Researcher: The site on this DUF3764 domain-containing protein sets greasy methionines and leucines beside exposed backbone and acidic side chains. A nanobody has to cover the former while replacing the water that the polar groups lose.

The target sequence is: MKLIMNFEVSKGYETWKKAFLANEPMRQRHNINLLAYGHADDNENNVYSVIEIPAMEVMQDMLKDPDMVTLRENAGVILETQSMIKLVE

The starting nanobody, numbered sequentially rather than by an antibody scheme, is: QVQLAESGGGLVQAGGSLRLSCAASGRTDGLYTMGWFRQAPGKERDFVAGINLQFLVSYYADSVKGRFTITRDNYKNTLYLQMDSLKPEDTAVYYCKGILRDGRSGERQSVWGQGTLVTVSS

Here is the predicted structure of the unmutated complex.
Amino acid sequence: MKLIMNFEVSKGYETWKKAFLANEPMRQRHNINLLAYGHADDNENNVYSVIEIPAMEVMQDMLKDPDMVTLRENAGVILETQSMIKLVE
Amino acid sequence: QVQLAESGGGLVQAGGSLRLSCAASGRTDGLYTMGWFRQAPGKERDFVAGINLQFLVSYYADSVKGRFTITRDNYKNTLYLQMDSLKPEDTAVYYCKGILRDGRSGERQSVWGQGTLVTVSS
């Protein structure tokens, strides 16, 4: 299934991007395919990513993992702003 | 058009417990996060705990992990914060926050409750 993830960042886009791209081994362990990422043209702190996942439980498990919470906080993700849109092809 | 109303604040001795409630009313479609913030005198509002309603995942500030528990009653559209092992440093006004996505613009919008005072005496 494909999801659009959206959230705000507080430490700048480049700080987030560096951490996000470095986390590819975690995505591979969970069978998460990165399809696209970026920020809104008019707001560099409004970040989107498009991912493909095997099941919603994969995202739930990843999002509640304490190490992954710490990673997102350190990258500047404002956790309460995280949302998703589930795509239907 | 979403309204948040907190209740359950009060005076409690250190080591005691309180349960805060936040009732959401009005147009609650699009609400995807609910949470609690607190503001001690002379300080900024600090995050306490939140729940993402799309993923059903809860988050906690380090200062409250293991002592506070956030839960939601879907039928009553009510958010709870169970606060155990309270300390004097937990004294603050506690605010409920909701985050929703506007169905027309797609923009994030925040809504706050009026706050409820929690005082923890030694």
């Amino acid at each position: 299934m494909k999801l659009i993830m959206n959230f705000e960042v507080s430490k700048g886009y480049e700080t987030w991007k560096k951490a996000f791209l470095a986390n590819e081994p975690m995505r591979q362990r969970h069978n998460i395919n990165l399809l696209a990422y970026g920020h809104a043209d008019d707001n560099e702190n409004n970040v989107y990513s498009v991912i493909e996942i095997p099941a919603m439980e994969v995202m739930q498990d990843m999002l509640k993992d304490p190490d992954m919470v710490t990673l997102r906080e350190n990258a500047g993700v404002i956790l309460e702003t995280q949302s998703m849109i589930k795509l239907v092809e | 058009q979403v309204q948040l109303a907190e209740s359950g604040g009060g005076l409690v001795q250190a080591g005691g417990s309180l349960r805060l409630s936040c009732a959401a009313s009005g147009r609650t479609d699009g609400l995807y996060t609910m949470g609690w913030f607190r503001q001690a005198p002379g300080k900024e509002r600090d995050f306490v705990a939140g729940i993402n309603l799309q993923f059903l995942v809860s988050y906690y500030a380090d200062s409250v992990k293991g002592r506070f528990t956030i839960t939601r009653d879907n039928y009553k559209n009510t958010l709870y914060l169970q606060m155990d092992s309270l300390k004097p440093e937990d004294t603050a006004v506690y605010y409920c926050k909701g985050i929703l996505r506007d169905g027309r613009s797609g923009e994030r919008q925040s809504v706050w409750g009026q706050g409820t005072l929690v005082t923890v005496s030694s």

Modeller: All structures and binding outcomes here are computed, and none has been measured. In the starting model, the binder's CDR2 reaches the hydrophobic patch, CDR1 lies along target residues 80 to 83, and CDR3 arginines meet the strand carrying target Asn6 and Glu8. Each mutant is compared with the parent sequence, the best design so far.

Researcher: Does the binder attach better after T33I/F55L/Y59F?

Modeller: No, it is predicted to attach far less well, with no reliable pose. In the parent, binder Thr33 hydrogen-bonds to the backbone of target Glu80, and Tyr59 to target Gln82. Binder Phe55 nestles among target Met5, Met56, Met59, Leu63 and Met84. Two hydroxyls go and the ring becomes a smaller side chain, so the cause can't be singled out.

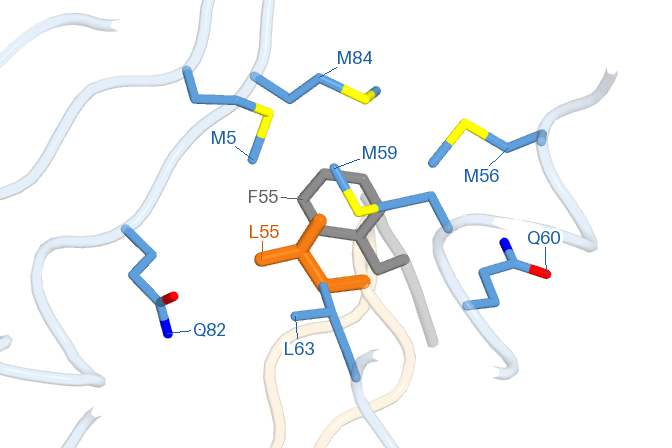
F55L with the old side chain gray, the new one orange, and target residues including Met5, Leu63 and Met84 blue. Each close-up shows one of several predicted models, with close polar atoms joined by dashes; the text follows the consensus of the predictions, so the two can differ.

Researcher: What is the verdict on Y32W/F55A/Y59N: tighter, looser or the same?

Modeller: Far looser, by prediction, and its placement is uncertain. Binder Tyr32 in CDR1 normally rests along target Thr81, Gln82 and Ser83, bonding to the Thr81 backbone. Tryptophan changes that fit, while alanine and asparagine strip two rings from CDR2, probably leaving hydrophobic surface uncovered.

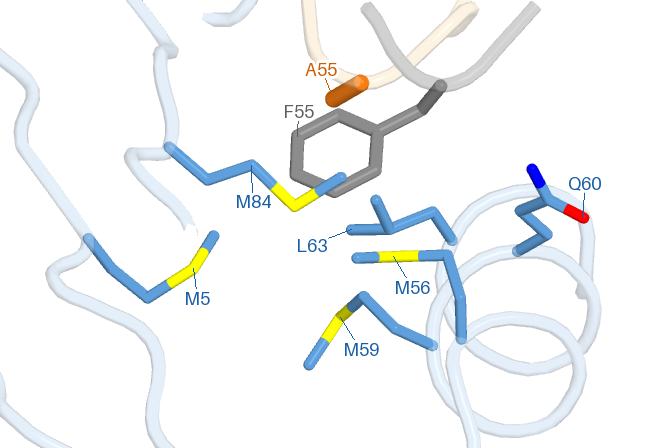
F55A near target Met5, Met56, Met59, Leu63 and Met84.

Researcher: Does Q54F/F55N/R108Y bind more tightly or more loosely than the parent sequence?

Modeller: Much more loosely in the model, which finds no dependable pose. Binder Gln54 had bonded to the target's Met84 backbone, and Arg108 had a salt bridge with target Glu8 and hydrogen bonds to Asn6 and Asn46. Aromatic rings now replace those polar partners while a polar amide faces the methionines, plausibly a mismatch on both sides.

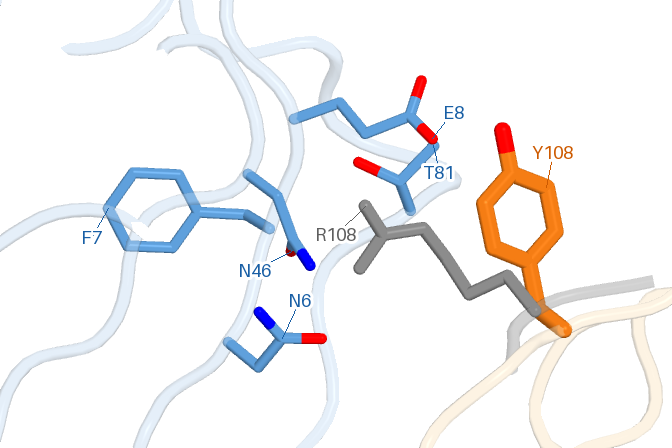
R108Y overlaid on the parent's pose, near target Asn6, Glu8, Asn46 and Thr81.

Researcher: Does F55L alone gain or lose affinity?

Modeller: It loses predicted affinity. Leucine still reaches target Met5 and Leu63, but loses Met56, Met59, Met84 and the backbone's bond to Gln60. Binder Arg108 gains a bond to the target's Thr81 backbone, apparently without making up the difference. In this parent, the broad ring seems to fill the patch better.

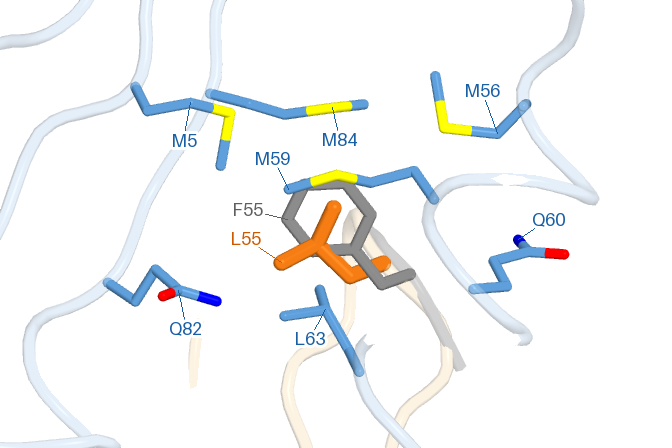
F55L among target Met5, Met56, Met59, Leu63 and Met84.

Researcher: Would ordering Y59F/R101M/R108F give me a better binder?

Modeller: No, expect a far worse one, with no trustworthy pose. Binder Arg101 had hydrogen-bonded to target Asn6 and Ser83. Its bonds, Arg108's salt bridge and Tyr59's hydroxyl all give way to nonpolar groups, which probably leaves the target's polar atoms without partners.

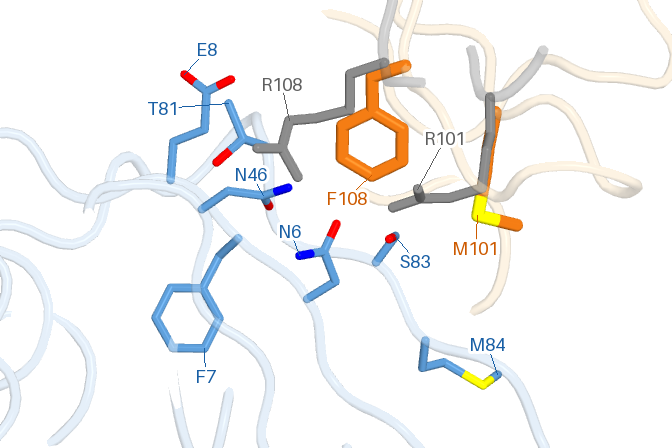
R108F and R101M overlaid on the parent's pose, near target Asn6, Glu8 and Ser83.

Researcher: Is attachment any better with Y32D/F55Y/Y59P?

Modeller: No, it is computed to be far poorer, and the binder doesn't settle into a clear position. Aspartate removes the ring lying along target Thr81 to Ser83, and tyrosine brings a hydroxyl to the greasy patch. Proline removes the side chain covering target Val69 and Leu79 and may distort the binder's backbone. Any of these could contribute.

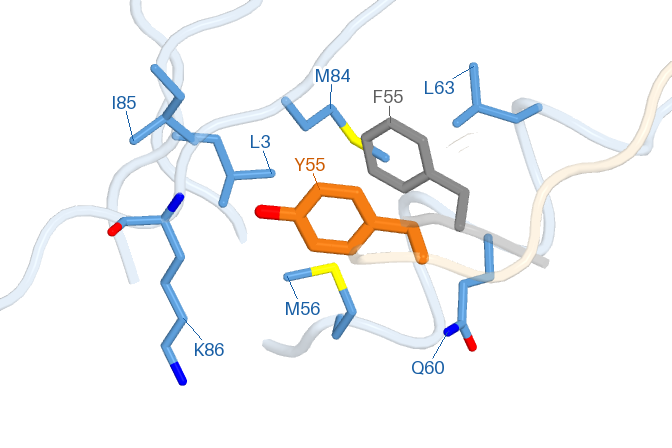
F55Y near target Leu3, Met56, Leu63 and Met84.

Researcher: Tighter, looser or the same for L56E?

Modeller: About the same, as modelled. Binder Leu56 in CDR2 has no consistent target contact, and glutamate only grazes target Lys64. The charges are complementary, but a glancing encounter in water is usually worth little. The parent stays.

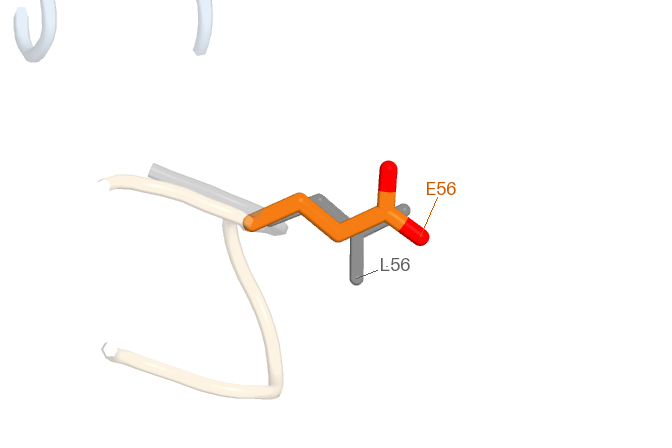
L56E, with no target residue close enough to be drawn.

Researcher: How tightly does Y32Q/F55L/I99S bind compared with the parent?

Modeller: More loosely, the prediction says. Binder Gln32 merely brushes target Ser83 and Met84, Leu55 keeps only Met5 and Leu63, and Ser99 in CDR3 gives up isoleucine's contact with Glu80 and Thr81. Binder Thr33 also lets go of Glu80. New contacts, including binder Phe47 against Glu80, don't appear to compensate. F55L is unfavorable by itself in this parent, so the other mutations' shares are unclear.

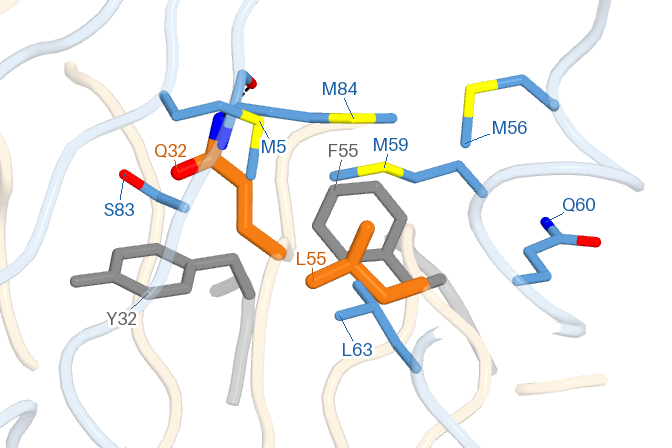
F55L and Y32Q near target Met5, Leu63, Ser83 and Met84.

Researcher: Does T33N gain affinity or lose it?

Modeller: It gains predicted affinity and becomes the parent sequence. The contacts don't readily explain why. Binder Asn33 still touches target Glu80 but lacks threonine's bond to its backbone. Binder Arg108 gains a bond to the target's Thr81 backbone, while Tyr59 loses target Val69 and Gln82, and Ile99 loses Thr81.

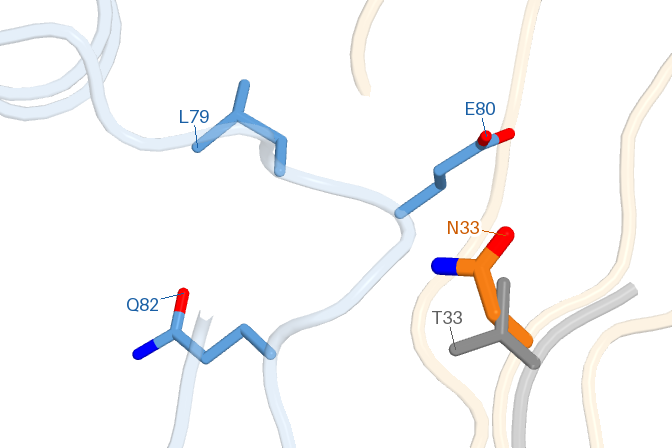
T33N beside target Leu79, Glu80 and Gln82.

Researcher: Would Y32N/R101Y/R108M be an improvement to order?

Modeller: No, it is predicted to be far worse, and its pose is unresolved. The binder loses Tyr32's ring and both arginines that serve target Asn6, Glu8 and Ser83. Neither tyrosine nor methionine supplies a positive charge for Glu8, a likely cost, though the mutations aren't separated.

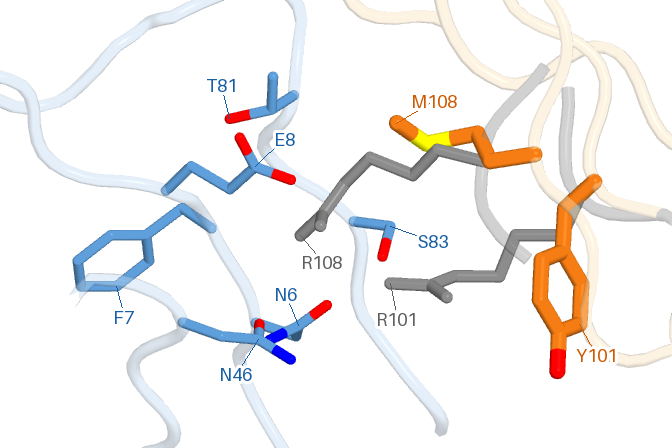
R108M and R101Y overlaid on the parent's pose, near target Asn6, Glu8, Thr81 and Ser83.

Researcher: Does Y32L/F55Y/V57T help the binder attach?

Modeller: No, modelled attachment is much weaker, with no convincing pose. Binder Val57 had leaned on target Leu63 and Lys64, so threonine there and tyrosine at 55 both add hydroxyls around Leu63. Burying them could be costly, but Leu32 also gives up the bond to the target's Thr81 backbone.

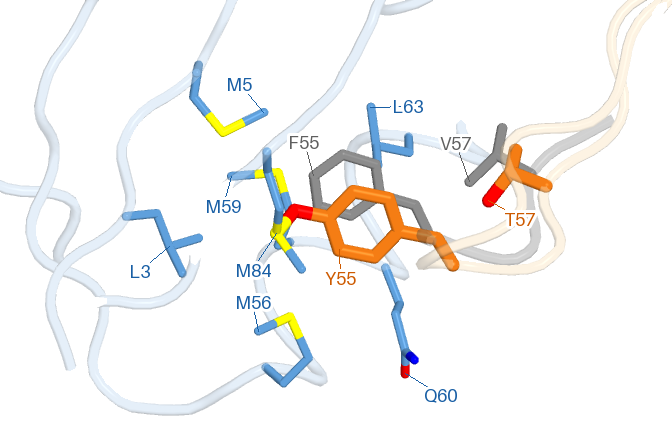
F55Y and V57T near target Met5, Met59, Leu63 and Met84.

Researcher: And your verdict on I99V/L100G/G103S?

Modeller: Tighter, by prediction, so all three CDR3 mutations pass into the parent sequence. Binder Val99 touches target Glu80 just as isoleucine did, and positions 100 and 103 have no lasting target contact before or after. The gain isn't visible in the contacts. Moving a flexible glycine might let the loop sit more comfortably, but that is conjecture.

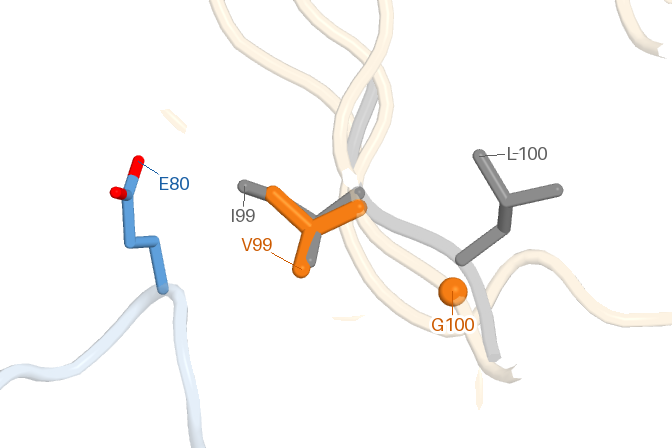
I99V and L100G with target Glu80.

Researcher: Is F55D/K97R/R101K a tighter or looser binder than this parent?

Modeller: Far looser, as computed. Binder Asp55 keeps target Leu63 and Met84 and bonds to Gln82, but abandons Met5, Met56 and Met59. Binder Lys97 had a salt bridge with target Glu80, which Arg97 hardly reaches. Lys101 preserves the bonds to target Asn6 and Ser83. The likelier costs are therefore a charge in the hydrophobic patch and the missing salt bridge.

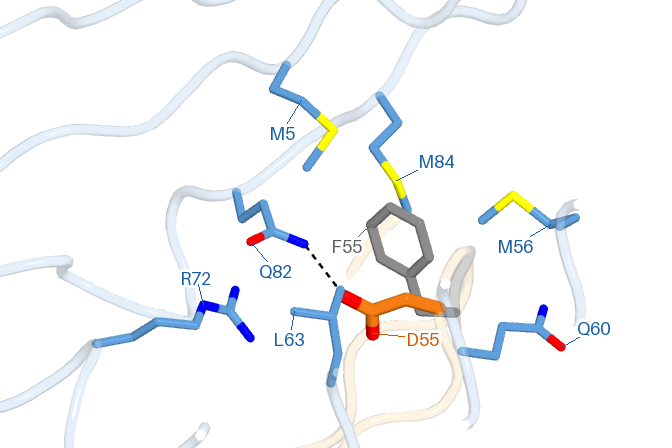
F55D near target Met5, Leu63, Gln82 and Met84.

Researcher: Does F55L gain or lose affinity in the current parent?

Modeller: Neither; predicted affinity is about unchanged, and Phe55 stays. Leucine again loses target Met56, Met59 and Met84 while keeping Met5 and Leu63. Here it also touches Gln82, and binder Leu56 picks up target Gln60, which may offset the loss. The ring's advantage seems to depend on the surrounding sequence.

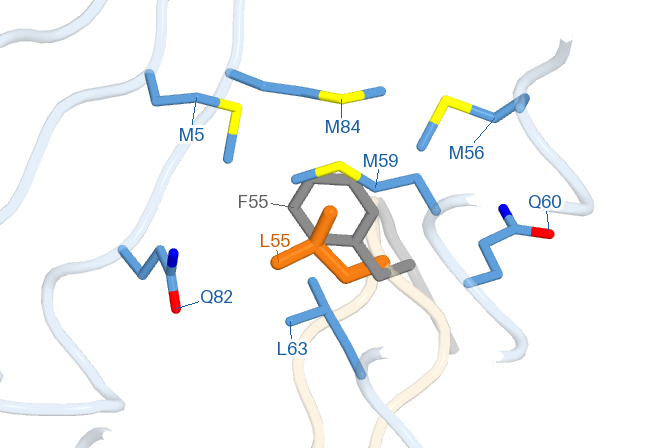
F55L near target Met5, Gln60, Leu63 and Gln82.

Researcher: Would I get a better binder by ordering N33I/V57Q/R108L?

Modeller: No, a far worse one is expected, and it can't be placed reliably. Isoleucine removes the binder's amide beside target Glu80, glutamine puts an amide against Leu63, and leucine cannot form the salt bridge with Glu8. Each plausibly mismatches its surroundings.

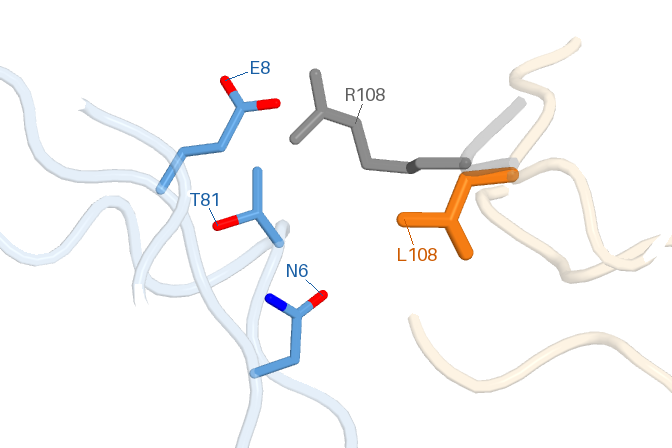
R108L overlaid on the parent's pose, near target Asn6, Glu8 and Thr81.

Researcher: Does the binder hold on better after E107K?

Modeller: No, about as before in the model. Binder position 107 neighbors Arg108, but neither glutamate nor lysine there keeps contact with the target. Added positive charge apparently does little without a partner in reach.

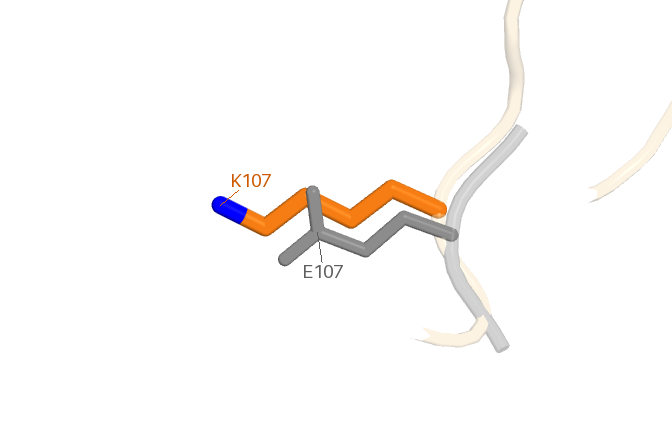
E107K, with no target residue near enough to show.

Researcher: Is S105T tighter, looser or the same?

Modeller: Much the same, by prediction. This CDR3 position makes no regular target contact as serine or threonine, so the extra methyl has nothing to cover. The parent is unchanged.

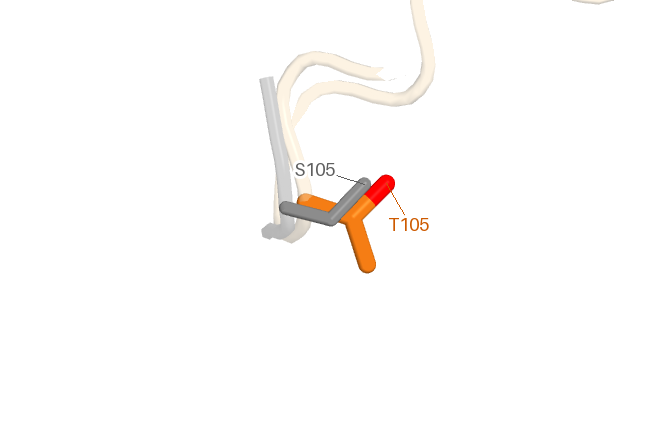
S105T, with no target residue within drawing range.

Researcher: Does Y59W/V99G/R108W bind more tightly or more loosely?

Modeller: Far more loosely, according to the model, and no pose is credible. In this parent, binder Tyr59 touches target Leu79 and bonds to the Glu80 backbone, while Val99 rests against Glu80. Glycine removes that support, and the tryptophans may crowd the interface while forfeiting a hydroxyl and the charge facing target Glu8.

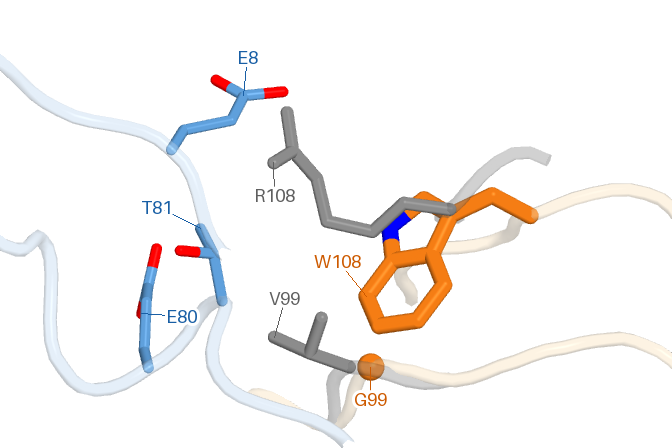
R108W and V99G overlaid on the parent's pose, near target Glu8, Glu80 and Thr81.

Researcher: Is affinity gained or lost with Y32D/L56E/S105T?

Modeller: Predicted affinity is gained, and all three are kept. Binder Asp32 only skims target Ser83, where tyrosine covered Thr81 to Ser83, and Glu56 and Thr105 have no persistent contacts. Next door, binder Asn33 now hydrogen-bonds to the backbones of target Glu80 and Gln82, and framework Phe37 meets Glu80. Binder Val57 loses target Lys64, and Tyr59 loses its bond to Glu80.

Removing the ring may let Asn33 settle against the backbone. L56E and S105T were each neutral alone, which points toward Y32D, but it is never tested singly and L56E was tested in an earlier parent.

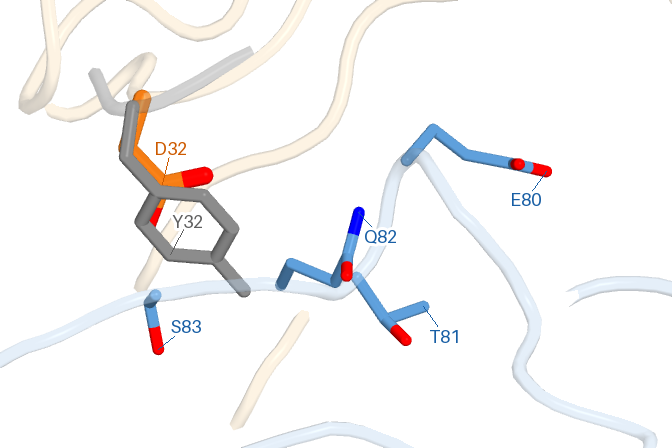
Y32D beside target Glu80, Thr81, Gln82 and Ser83.

Researcher: Which design comes out best overall?

Modeller: That one, carrying Y32D/T33N/L56E/I99V/L100G/G103S/S105T. It is predicted to bind far better than the starting nanobody, with a confidently modelled interface.

Its sequence is: QVQLAESGGGLVQAGGSLRLSCAASGRTDGLDNMGWFRQAPGKERDFVAGINLQFEVSYYADSVKGRFTITRDNYKNTLYLQMDSLKPEDTAVYYCKGVGRDSRTGERQSVWGQGTLVTVSS

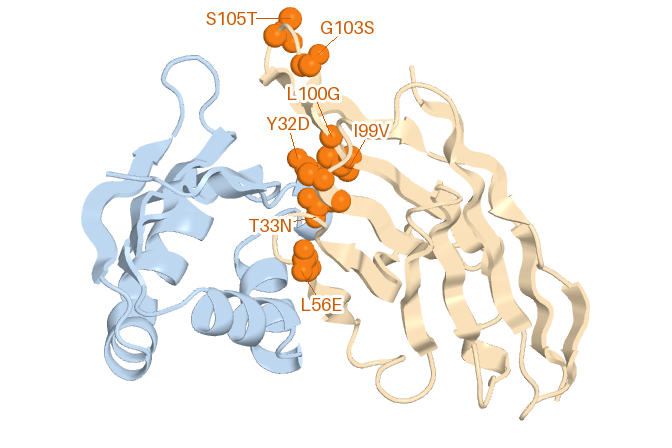
The final complex, with the target pale blue, the binder pale orange and side chains that differ from the start as orange spheres.

Researcher: So what does this target want from a binder?

Modeller: The predictions favor a large nonpolar side chain at binder position 55, against target Leu3, Met5, Met56, Met59, Leu63 and Met84. Phenylalanine is the safest choice, with leucine matching it in only one background. Binder Val57 and Tyr59 extend the cover over target Leu63, Val69 and Leu79.

Along the target's exposed backbone, they favor amides: binder Asn33 for Glu80 and Gln82, Asn52 for Gln82, and Gln54 for Met84. Position 32 needn't be aromatic. They also favor well-placed positive side chains, with binder Lys97 paired to target Glu80, Arg108 paired to Glu8, and Arg101 donating hydrogen bonds to Asn6 and Ser83.

They argue against small, polar or charged residues at 55 and against replacing the arginines with hydrophobic or aromatic residues, though that evidence comes from combined mutations. Single changes at the binder's outlying positions 56, 105 and 107 make little predicted difference.